How a Nanobody Meets a Carboxypeptidase Regulatory-like Domain-Containing Protein

The target is a carboxypeptidase regulatory-like domain-containing protein from Pirellulaceae, and the sequence shown may be one domain of it. The binder is a nanobody, a single antibody domain that reaches its target mainly through three loops, CDR1, CDR2 and CDR3. Residues are numbered straight along each chain as shown.

Target sequence: MEFFRLAPYQAMFLLLCVGAISGCSQGPVTFPITGSVTLDGKPLQDGTIMFSSTENGNEMAEGKIIEGTYTLECTAGAKTVQVGGYTAEKKIVPWQYLSQDSSLSANVSQEAEINFELTSKQKRRR

Starting nanobody: QVQLVESGGGLVQAEGSLRLSCLVSGDIGSYAPYGWYRQAPGKQREFVARISGNGITEYADSVRGRFTISKDNSKKTLYLQMGSLQPEDTAVYYCRLEYFNDYWGQGTQVTVSS

Modelled complex:
Amino acid sequence: MEFFRLAPYQAMFLLLCVGAISGCSQGPVTFPITGSVTLDGKPLQDGTIMFSSTENGNEMAEGKIIEGTYTLECTAGAKTVQVGGYTAEKKIVPWQYLSQDSSLSANVSQEAEINFELTSKQKRRR
Amino acid sequence: QVQLVESGGGLVQAEGSLRLSCLVSGDIGSYAPYGWYRQAPGKQREFVARISGNGITEYADSVRGRFTISKDNSKKTLYLQMGSLQPEDTAVYYCRLEYFNDYWGQGTQVTVSS
Repeated sequence: MEFFRLAPYQAMFLLLCVGAISGCSQGPVTFPITGSVTLDGKPLQDGTIMFSSTENGNEMAEGKIIEGTYTLECTAGAKTVQVGGYTAEKKIVPWQYLSQDSSLSANVSQEAEINFELTSKQKRRR
Repeated sequence: QVQLVESGGGLVQAEGSLRLSCLVSGDIGSYAPYGWYRQAPGKQREFVARISGNGITEYADSVRGRFTISKDNSKKTLYLQMGSLQPEDTAVYYCRLEYFNDYWGQGTQVTVSS
């Protein structure tokens, strides 16, 4: 009895699974987020804003800040927000807002406008 | 991909000087802050110096007046000029960049002998 050579269906399992599921290649659902960013009441002339998932550190969305406003697309959930940049007067956003220890946050569940009013008087961290 | 590579460490006699360098690969905005940290044997890593994007510097009390942090944006290089070195400055020195992610170099050994 040579049943070992007549059991090819184990190899066929892999082929059937691959062929049947190729139509499910949609990306994750994202929401457009827009907003403004100020430092001490002045719009950021140029900068970068990043939303990072607190539950999945590899999920992040980045937007350019141009003349005080930004846009980006991000997934739902709780986000840590980091901002770097400068005002037209060349005042630089405190590095604490740029670091991974940033106190800025957002919770995304739908398309939204989310604004950030930063201050230069934030307590320094060593 | 951002990478940091320290150099300039070595063995030096007490009261001597060394200049550490940190070469930064990648395009990093001019507003990015840089820092130096160190770790002596059996101790936790500690802050040494920081330079902001606009050139404002901060120093640990233990090094103020002896160490100078600087950067050259055109060379993508961070420096630490260390003077009046003492045996307690013996440590592995690390450069750090907090630019949305937290990047560290591999470290360079500084050993100060009497």

Every structure and every binding outcome here is computed from models, not measured, so read each as a prediction.

In the starting model, the nanobody sits over two target strands, the loop that follows them, a short helix and the arginine-rich tail. From CDR1, Tyr31 hydrogen-bonds to the target's Thr48 and rests against Gly84, Gly85, Tyr86 and Ile92, while Pro33 meets Leu98. From CDR2, Asn54 touches Ile92 and Glu58 forms a salt bridge with Arg124. From CDR3, Glu98 lies against Trp95, and Phe100 lies among Thr48, Met50, Gln82, Val83 and Leu98, its backbone hydrogen-bonding to Gln82. The framework residue Phe47 rests on Arg126.

Each round tries one or more substitutions on the running best. Before reading each answer, picture what the old side chain was doing and what the new one could do instead.

1. Do Y31K and E58T, made together, sacrifice binding strength? The first replaces the CDR1 tyrosine that touches Thr48, the paired glycines, Tyr86 and Ile92; the second removes the CDR2 glutamate that pairs with the target's Arg124. Yes, some predicted strength is sacrificed, and the start remains the running best. The model gives no reliable placement for either new side chain. Lysine lacks tyrosine's ring and threonine lacks glutamate's charge, so either loss could contribute; the round cannot separate them.

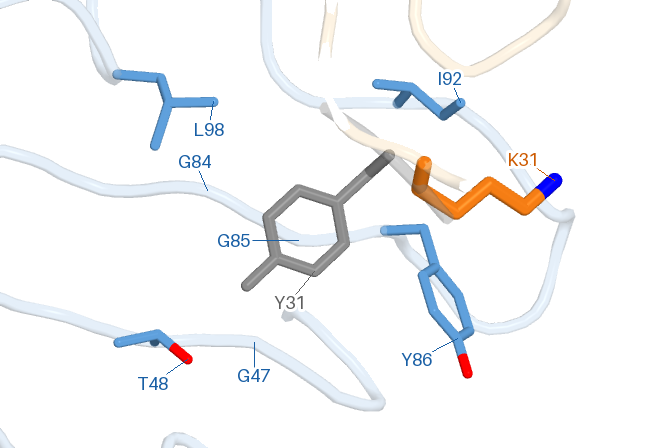
Y31K laid onto the earlier design's pose, with the old side chain in gray, the new one in orange and the target's Gly47, Thr48, Gly84, Gly85, Tyr86, Ile92 and Leu98 in blue. The close-ups each come from a single predicted structure, whose polar contacts are dashed; the text goes by what most predictions agree on, which may be fewer bonds.

2. In what direction, if any, would R50Q move binding to the target? Arg50, in CDR2, has no lasting contact with the target, though the arginine-rich tail runs nearby. Upward, and by a large predicted margin: R50Q joins the running best. Gln50 now hydrogen-bonds to the target's Arg125. A likely reason is that a neutral, polar side chain suits a positively charged neighborhood better than another positive charge does.

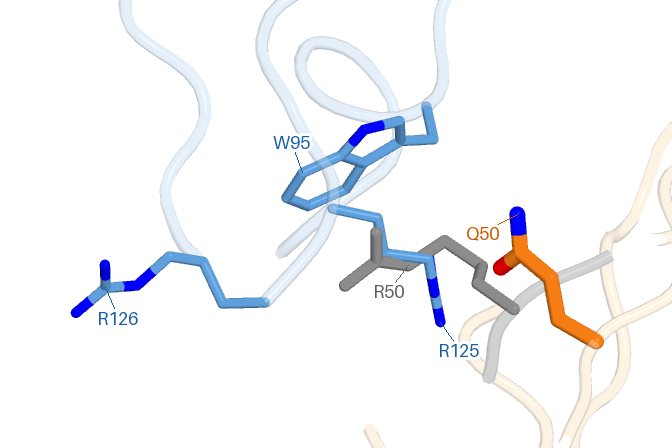
R50Q in close-up, with the target's Trp95, Arg125 and Arg126.

3. Is the variant carrying Y99V and F100I predicted to bind the target more strongly? Both changes fall in CDR3. Tyr99 only grazes the target's Thr48 and Leu98, whereas Phe100 lies against Thr48, Met50, Gln82, Val83 and Leu98 and hydrogen-bonds to Gln82 through its backbone. No, it is predicted to bind far more weakly, so the running best stands. Neither new residue can be placed dependably. Both substitutions replace an aromatic ring with a smaller aliphatic group, which may leave the surface poorly covered, but the pair hides which matters more.

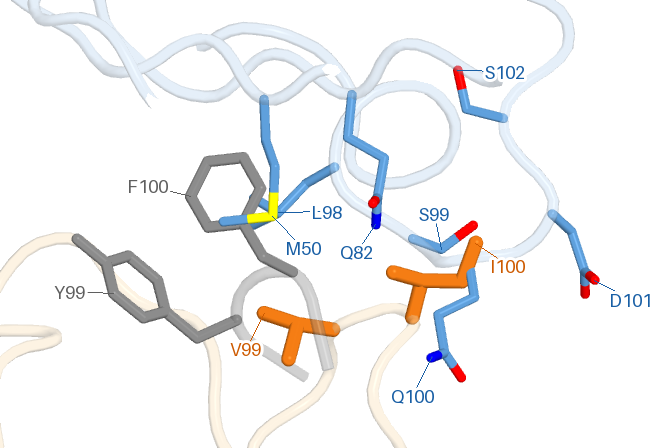
Y99V and F100I laid onto the earlier design's pose, with the target's Met50, Gln82, Leu98, Ser99, Gln100, Asp101 and Ser102.

4. How does F100T, this time alone, alter the interaction between binder and target? The same phenylalanine is at stake, with its broad contact across Thr48, Met50, Gln82, Val83 and Leu98. The predicted interaction is greatly diminished, and the substitution is not kept. The model no longer settles on a trustworthy arrangement. Threonine is small and partly polar, so it probably cannot replace the nonpolar surface that the ring supplied.

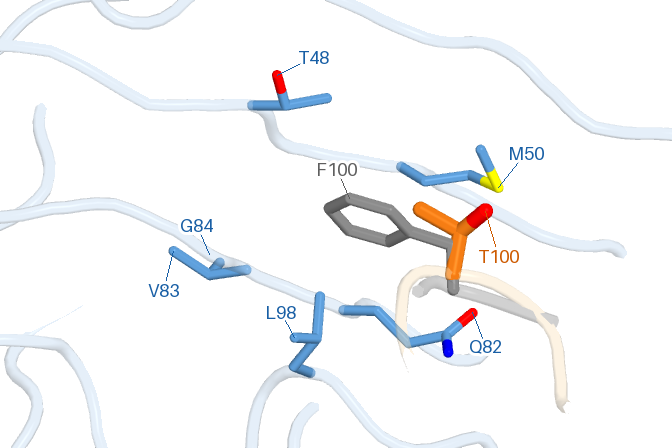
F100T laid onto the earlier design's pose, with the target's Thr48, Met50, Gln82, Val83, Gly84 and Leu98.

5. Do Y31H and Y99E together cost us anything in binding to the target? In the running best, Tyr31 hydrogen-bonds to Thr48 and rests on Gly84, Gly85, Ile92 and Leu98; Tyr99 makes only glancing contact with Thr48 and Leu98. Yes, much of the predicted binding is lost, and the running best is unchanged. Neither replacement has a dependable placement. Histidine keeps a ring, but a smaller one without tyrosine's hydroxyl, while glutamate brings a charge beside nonpolar Leu98. Either could hurt, and this round cannot assign the blame.

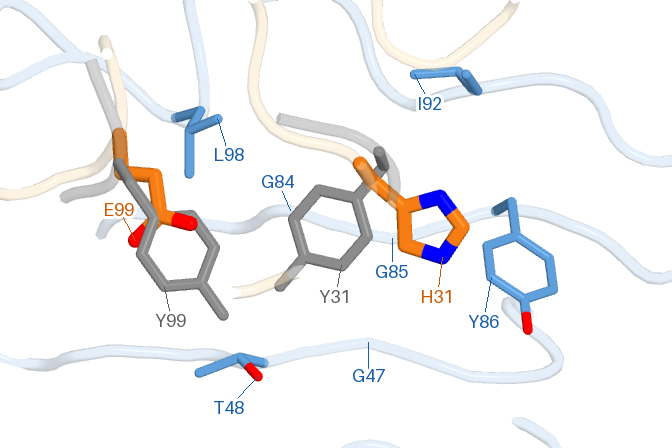
Y31H and Y99E laid onto the earlier design's pose, with the target's Gly47, Thr48, Gly84, Gly85, Tyr86, Ile92 and Leu98.

6. Does N54Y sacrifice binding strength? Asn54, in CDR2, rests against the target's Ile92, and tyrosine offers a much larger surface there. Yes, predicted strength falls, so asparagine stays. Yet Tyr54 touches both Lys90 and Ile92, and the binder's Tyr37 gains a hydrogen bond to Arg125. The contacts alone do not explain the decline; they show that a longer contact list need not mean a better prediction.

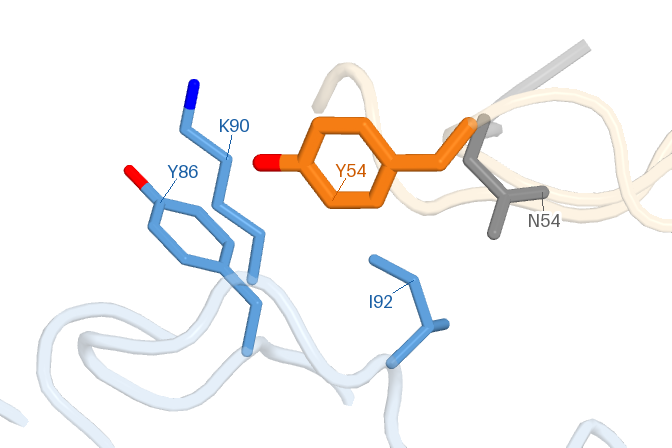
N54Y in close-up, with the target's Tyr86, Lys90 and Ile92.

7. In what direction, if any, would Y31L move binding? The CDR1 tyrosine is now changed by itself, putting its hydrogen bond to Thr48 and its contacts with Gly84, Gly85, Ile92 and Leu98 in question. Sharply downward, according to the prediction, and Tyr31 is retained. No reliable interface emerges for the leucine variant. Leucine is nonpolar but has neither an aromatic ring nor a hydroxyl, so greasiness alone is probably not enough here.

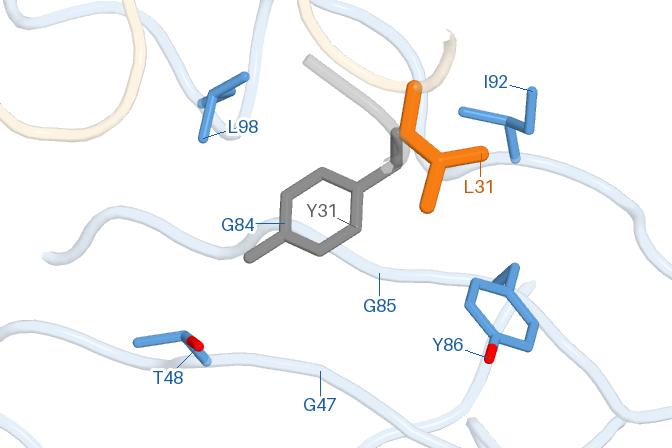
Y31L in close-up, with the target's Gly47, Thr48, Gly84, Gly85, Tyr86, Ile92 and Leu98.

8. Is the F100R variant predicted to bind the target more strongly? Arginine is long, but it would put a positive charge where Phe100 touches Thr48, Met50, Gln82, Val83 and Leu98. No, it is predicted to be far weaker, and phenylalanine remains in the running best. The new side chain has no trustworthy placement. Length does not appear to compensate for losing an uncharged aromatic surface beside Met50, Val83 and Leu98.

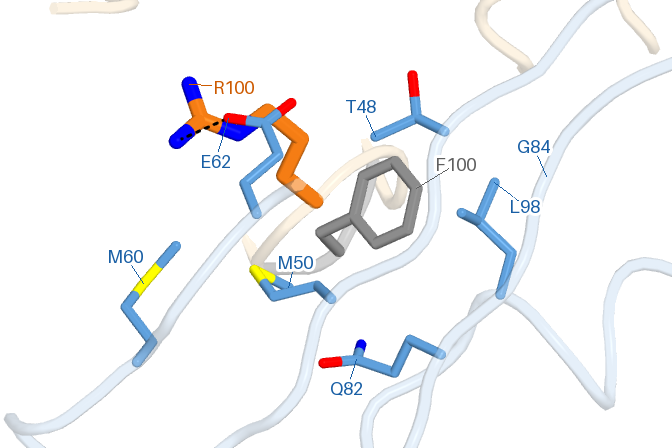
F100R in close-up, with the target's Thr48, Met50, Met60, Glu62, Gln82, Gly84 and Leu98.

9. How does P33G alter the interaction between binder and target? Pro33, in CDR1, brushes the target's Leu98 and Arg125, and glycine removes its side chain. The interaction is left about as it was in the prediction, so the running best keeps proline. Gly33 makes no lasting contact; Glu98 also loses its contact with Ser99, and Phe100 its contact with Val83. Since proline was contributing little contact, its removal may simply have had little to take away.

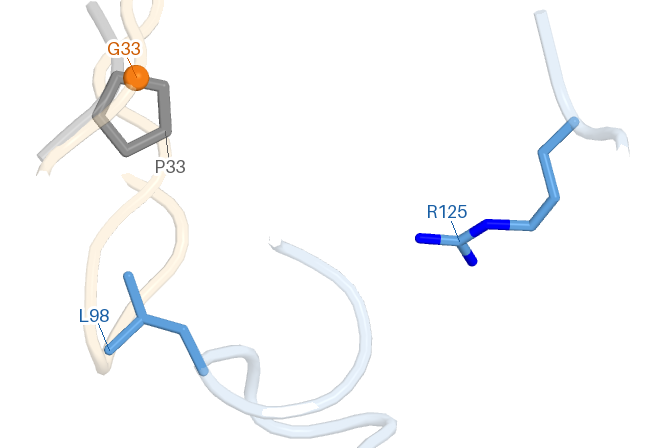
P33G in close-up, with the target's Leu98 and Arg125.

10. Does G53Y cost us anything in binding? Gly53, in CDR2, barely reaches the target's Ile92, and tyrosine would fill the space around it. Yes, the predicted loss is large, and glycine stays. Tyr53 does rest against Tyr86 and Ile92, but the binder's Tyr31 gives up Ile92 and Leu98 while gaining Gly47. The bulky newcomer may be competing with Tyr31 for the same surface.

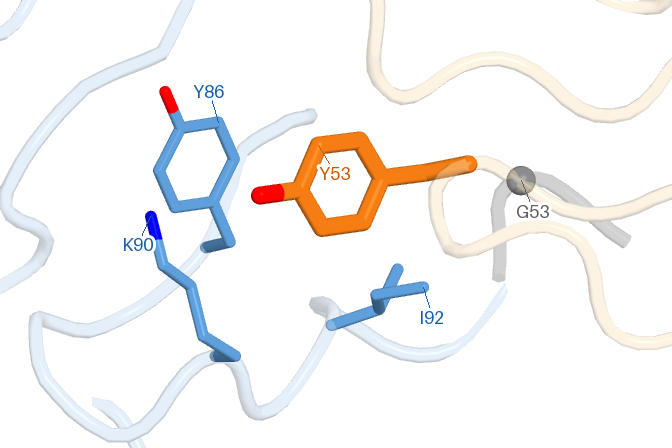
G53Y in close-up, with the target's Tyr86, Lys90 and Ile92.

11. Does R96G sacrifice binding strength? Arg96, in CDR3, sits near the target's Arg125, two positive charges close together, so its removal might look attractive. Yes, a great deal of predicted strength is sacrificed, and arginine remains. The model yields no dependable position for the glycine variant. The listed contacts do not explain the loss; they show only that easing an apparent charge clash is no guarantee of improvement.

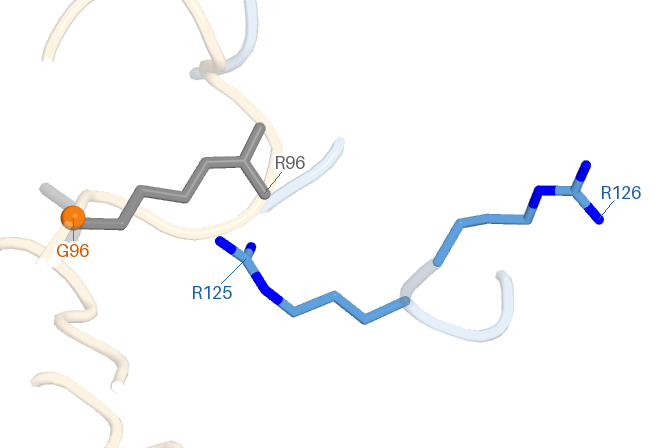
R96G laid onto the earlier design's pose, with the target's Arg125 and Arg126.

12. In what direction, if any, would R96M and D102G together move binding? Arg96 again lies near Arg125, while Asp102, also in CDR3, grazes the target's Gln100. Downward in the prediction, so neither substitution is carried forward. Met96 and Gly102 make no lasting contact. Elsewhere, Pro33 and Gln50 reach Trp95 and Tyr37 hydrogen-bonds to Arg125, but Phe100 loses Val83. These mixed changes do not settle the cause, and the two substitutions cannot be judged separately.

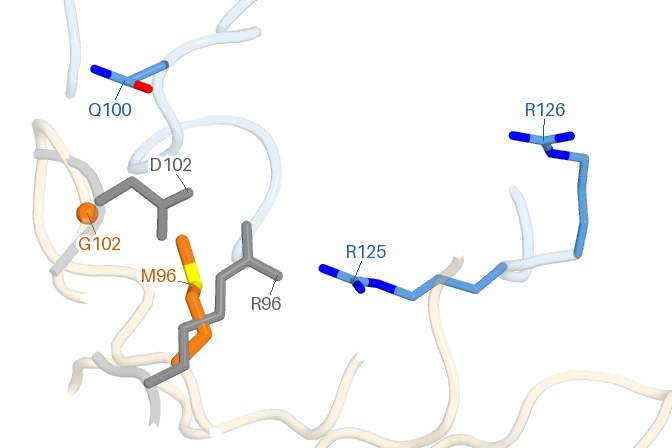
R96M and D102G in close-up, with the target's Gln100, Arg125 and Arg126.

13. Is the S52E variant predicted to bind the target more strongly? Ser52, in CDR2, has no lasting target contact, and glutamate extends the side chain and adds a negative charge. Yes, it is predicted to bind more strongly, and S52E joins R50Q in the running best. Glu52 itself only skims Trp95. Around it, Pro33 now rests on Trp95 and Tyr37 both touches and hydrogen-bonds to Arg125, though Glu98 loses Ser99. The negative charge may suit the arginine-rich surface in general, since no direct pairing with an arginine appears.

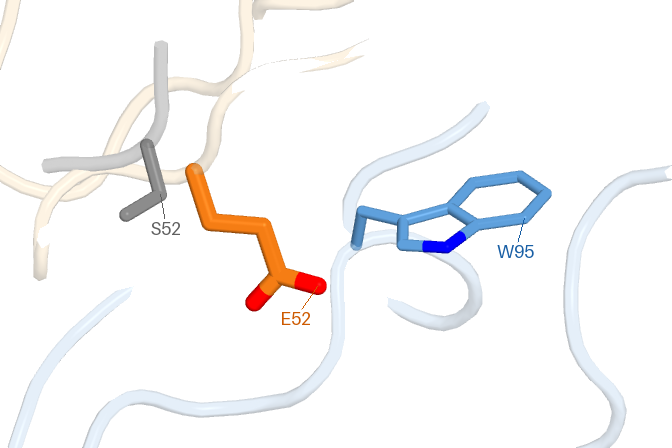
S52E in close-up, with the target's Trp95.

14. How do F100L and N101T, made together, alter the interaction? Phe100 still covers Thr48, Met50, Gln82, Val83 and Leu98, and its neighbor Asn101 lightly touches the target's Gln100. The predicted interaction is diminished, and both original residues stay. Leu100 keeps Met50, Leu98 and the backbone hydrogen bond to Gln82, but its side chain no longer covers Thr48, Gln82 or Val83; Thr101 still only grazes Gln100. Leucine's smaller surface is a plausible reason, though the paired change leaves some doubt.

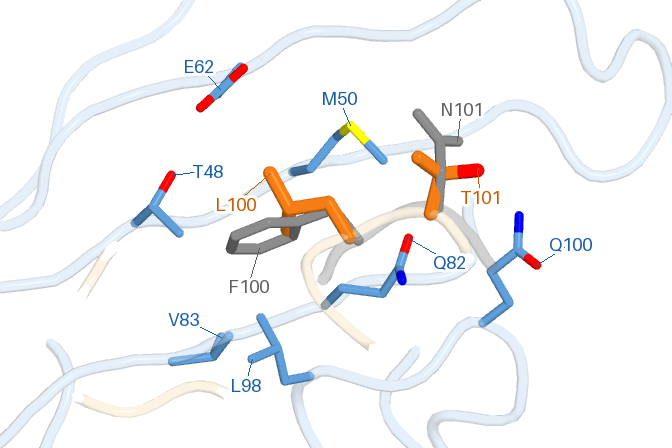
F100L and N101T in close-up, with the target's Thr48, Met50, Glu62, Gln82, Val83, Leu98 and Gln100.

15. Do P33F and Y59A together cost us anything in binding? Pro33 now rests on the target's Trp95, while Tyr59, in CDR2, merely brushes Arg124. No, predicted binding improves, and both substitutions enter the running best. Phe33 spreads over Ile92, Pro94, Trp95 and Leu98, while Ala59 makes no lasting contact. Tyr31 gains Gly47 and Tyr86 but gives up Leu98, and Glu52 gains a hydrogen bond to Gln122; Tyr37 stops resting on Arg125, and Gln50 leaves Trp95. The larger aromatic surface at position 33 probably helps, but Y59A was never tested apart from it.

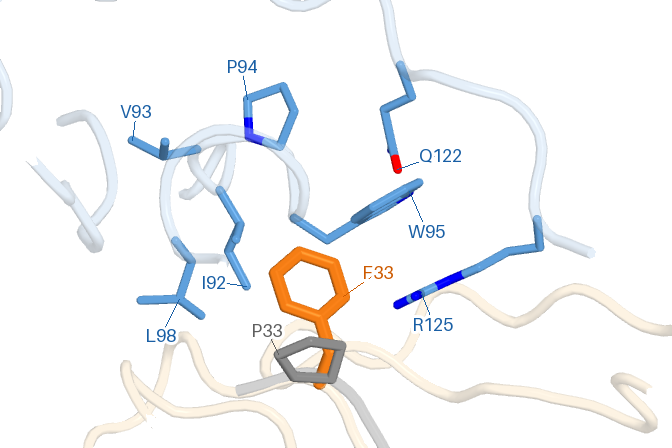
P33F in close-up, with the target's Ile92, Val93, Pro94, Trp95, Leu98, Gln122 and Arg125.

16. Does N101H sacrifice binding strength? In the running best, Asn101 hydrogen-bonds to the target's Gln100, and histidine is another polar side chain, but larger and ring-shaped. No, predicted strength is about the same, so asparagine is kept. His101 only grazes Gln100, without the hydrogen bond. That bond may therefore contribute little to the overall prediction.

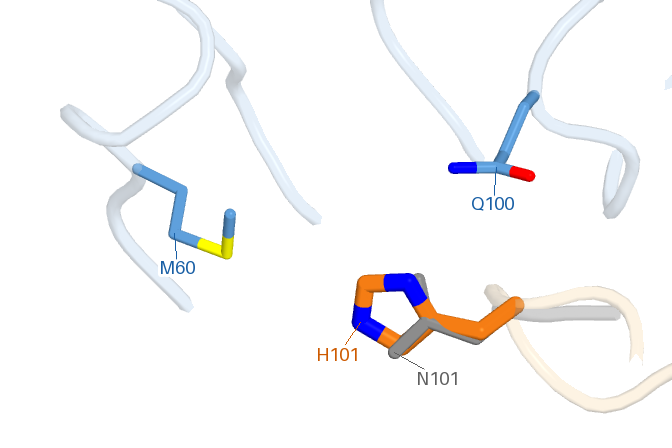
N101H in close-up, with the target's Met60 and Gln100.

17. In what direction, if any, would N54H move binding? Asn54 still rests against Ile92, and histidine could reach farther while staying polar. No clear direction: predicted binding stays about level, and N54H is not carried forward. His54 touches Tyr86, Lys90 and Ile92 and hydrogen-bonds to the backbone of Lys90. Glu52 gains contact with Ile92 but loses its hydrogen bond to Gln122. These gains and losses may offset one another.

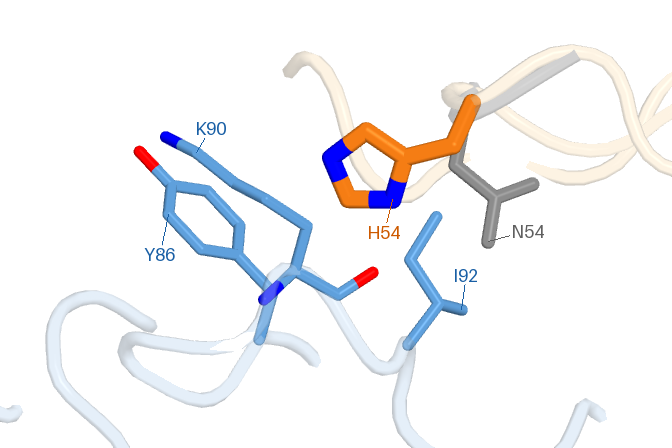
N54H in close-up, with the target's Tyr86, Lys90 and Ile92.

The overall best is therefore the design from round 15, carrying R50Q, S52E, P33F and Y59A. It is predicted to bind far better than the start, and its modelled interface is well defined.

Final nanobody: QVQLVESGGGLVQAEGSLRLSCLVSGDIGSYAFYGWYRQAPGKQREFVAQIEGNGITEAADSVRGRFTISKDNSKKTLYLQMGSLQPEDTAVYYCRLEYFNDYWGQGTQVTVSS

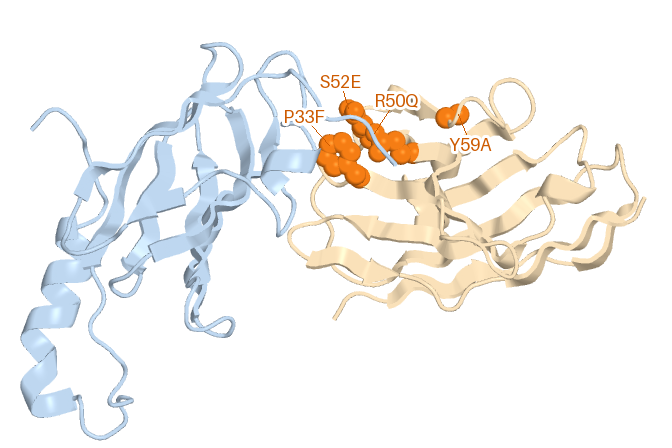
The whole final complex, with the target in pale blue, the binder in pale orange and the side chains that differ from the start as orange spheres.

What does this target want from a binder? The predictions favor two aromatic anchors above all. At position 100, phenylalanine covers Thr48, Met50, Gln82, Val83 and Leu98; threonine and arginine each fail badly alone, and the isoleucine and leucine variants also fall short, though each came with a second change. At position 31, tyrosine combines a ring with a hydrogen bond to Thr48. Leucine alone loses heavily, and the lysine and histidine combinations give no reason to prefer either.

Position 33 tolerates glycine, but a large aromatic side chain looks better against Ile92, Pro94, Trp95 and Leu98, with the caution that Y59A came along. Near the arginine-rich tail, the predictions favor neutral, polar glutamine at position 50 and acidic glutamate at position 52. In the final model, Gln50 hydrogen-bonds to Arg125, Glu52 to Gln122, and the binder's Glu98 forms a salt bridge with Arg125.

Charge is not the whole story, however: Arg96 sits close to Arg125, yet replacing it with glycine is predicted to be costly, and methionine did no better when paired with D102G. It is best left alone. Keep position 53 small, because tyrosine there coincides with a rearranged Tyr31. At position 54, asparagine and histidine look equivalent while tyrosine looks worse, and position 101 accepts asparagine or histidine. The broader habit to take away is to protect the aromatic anchors, match charge to the tail, and distrust any substitution whose only argument is that it adds contacts.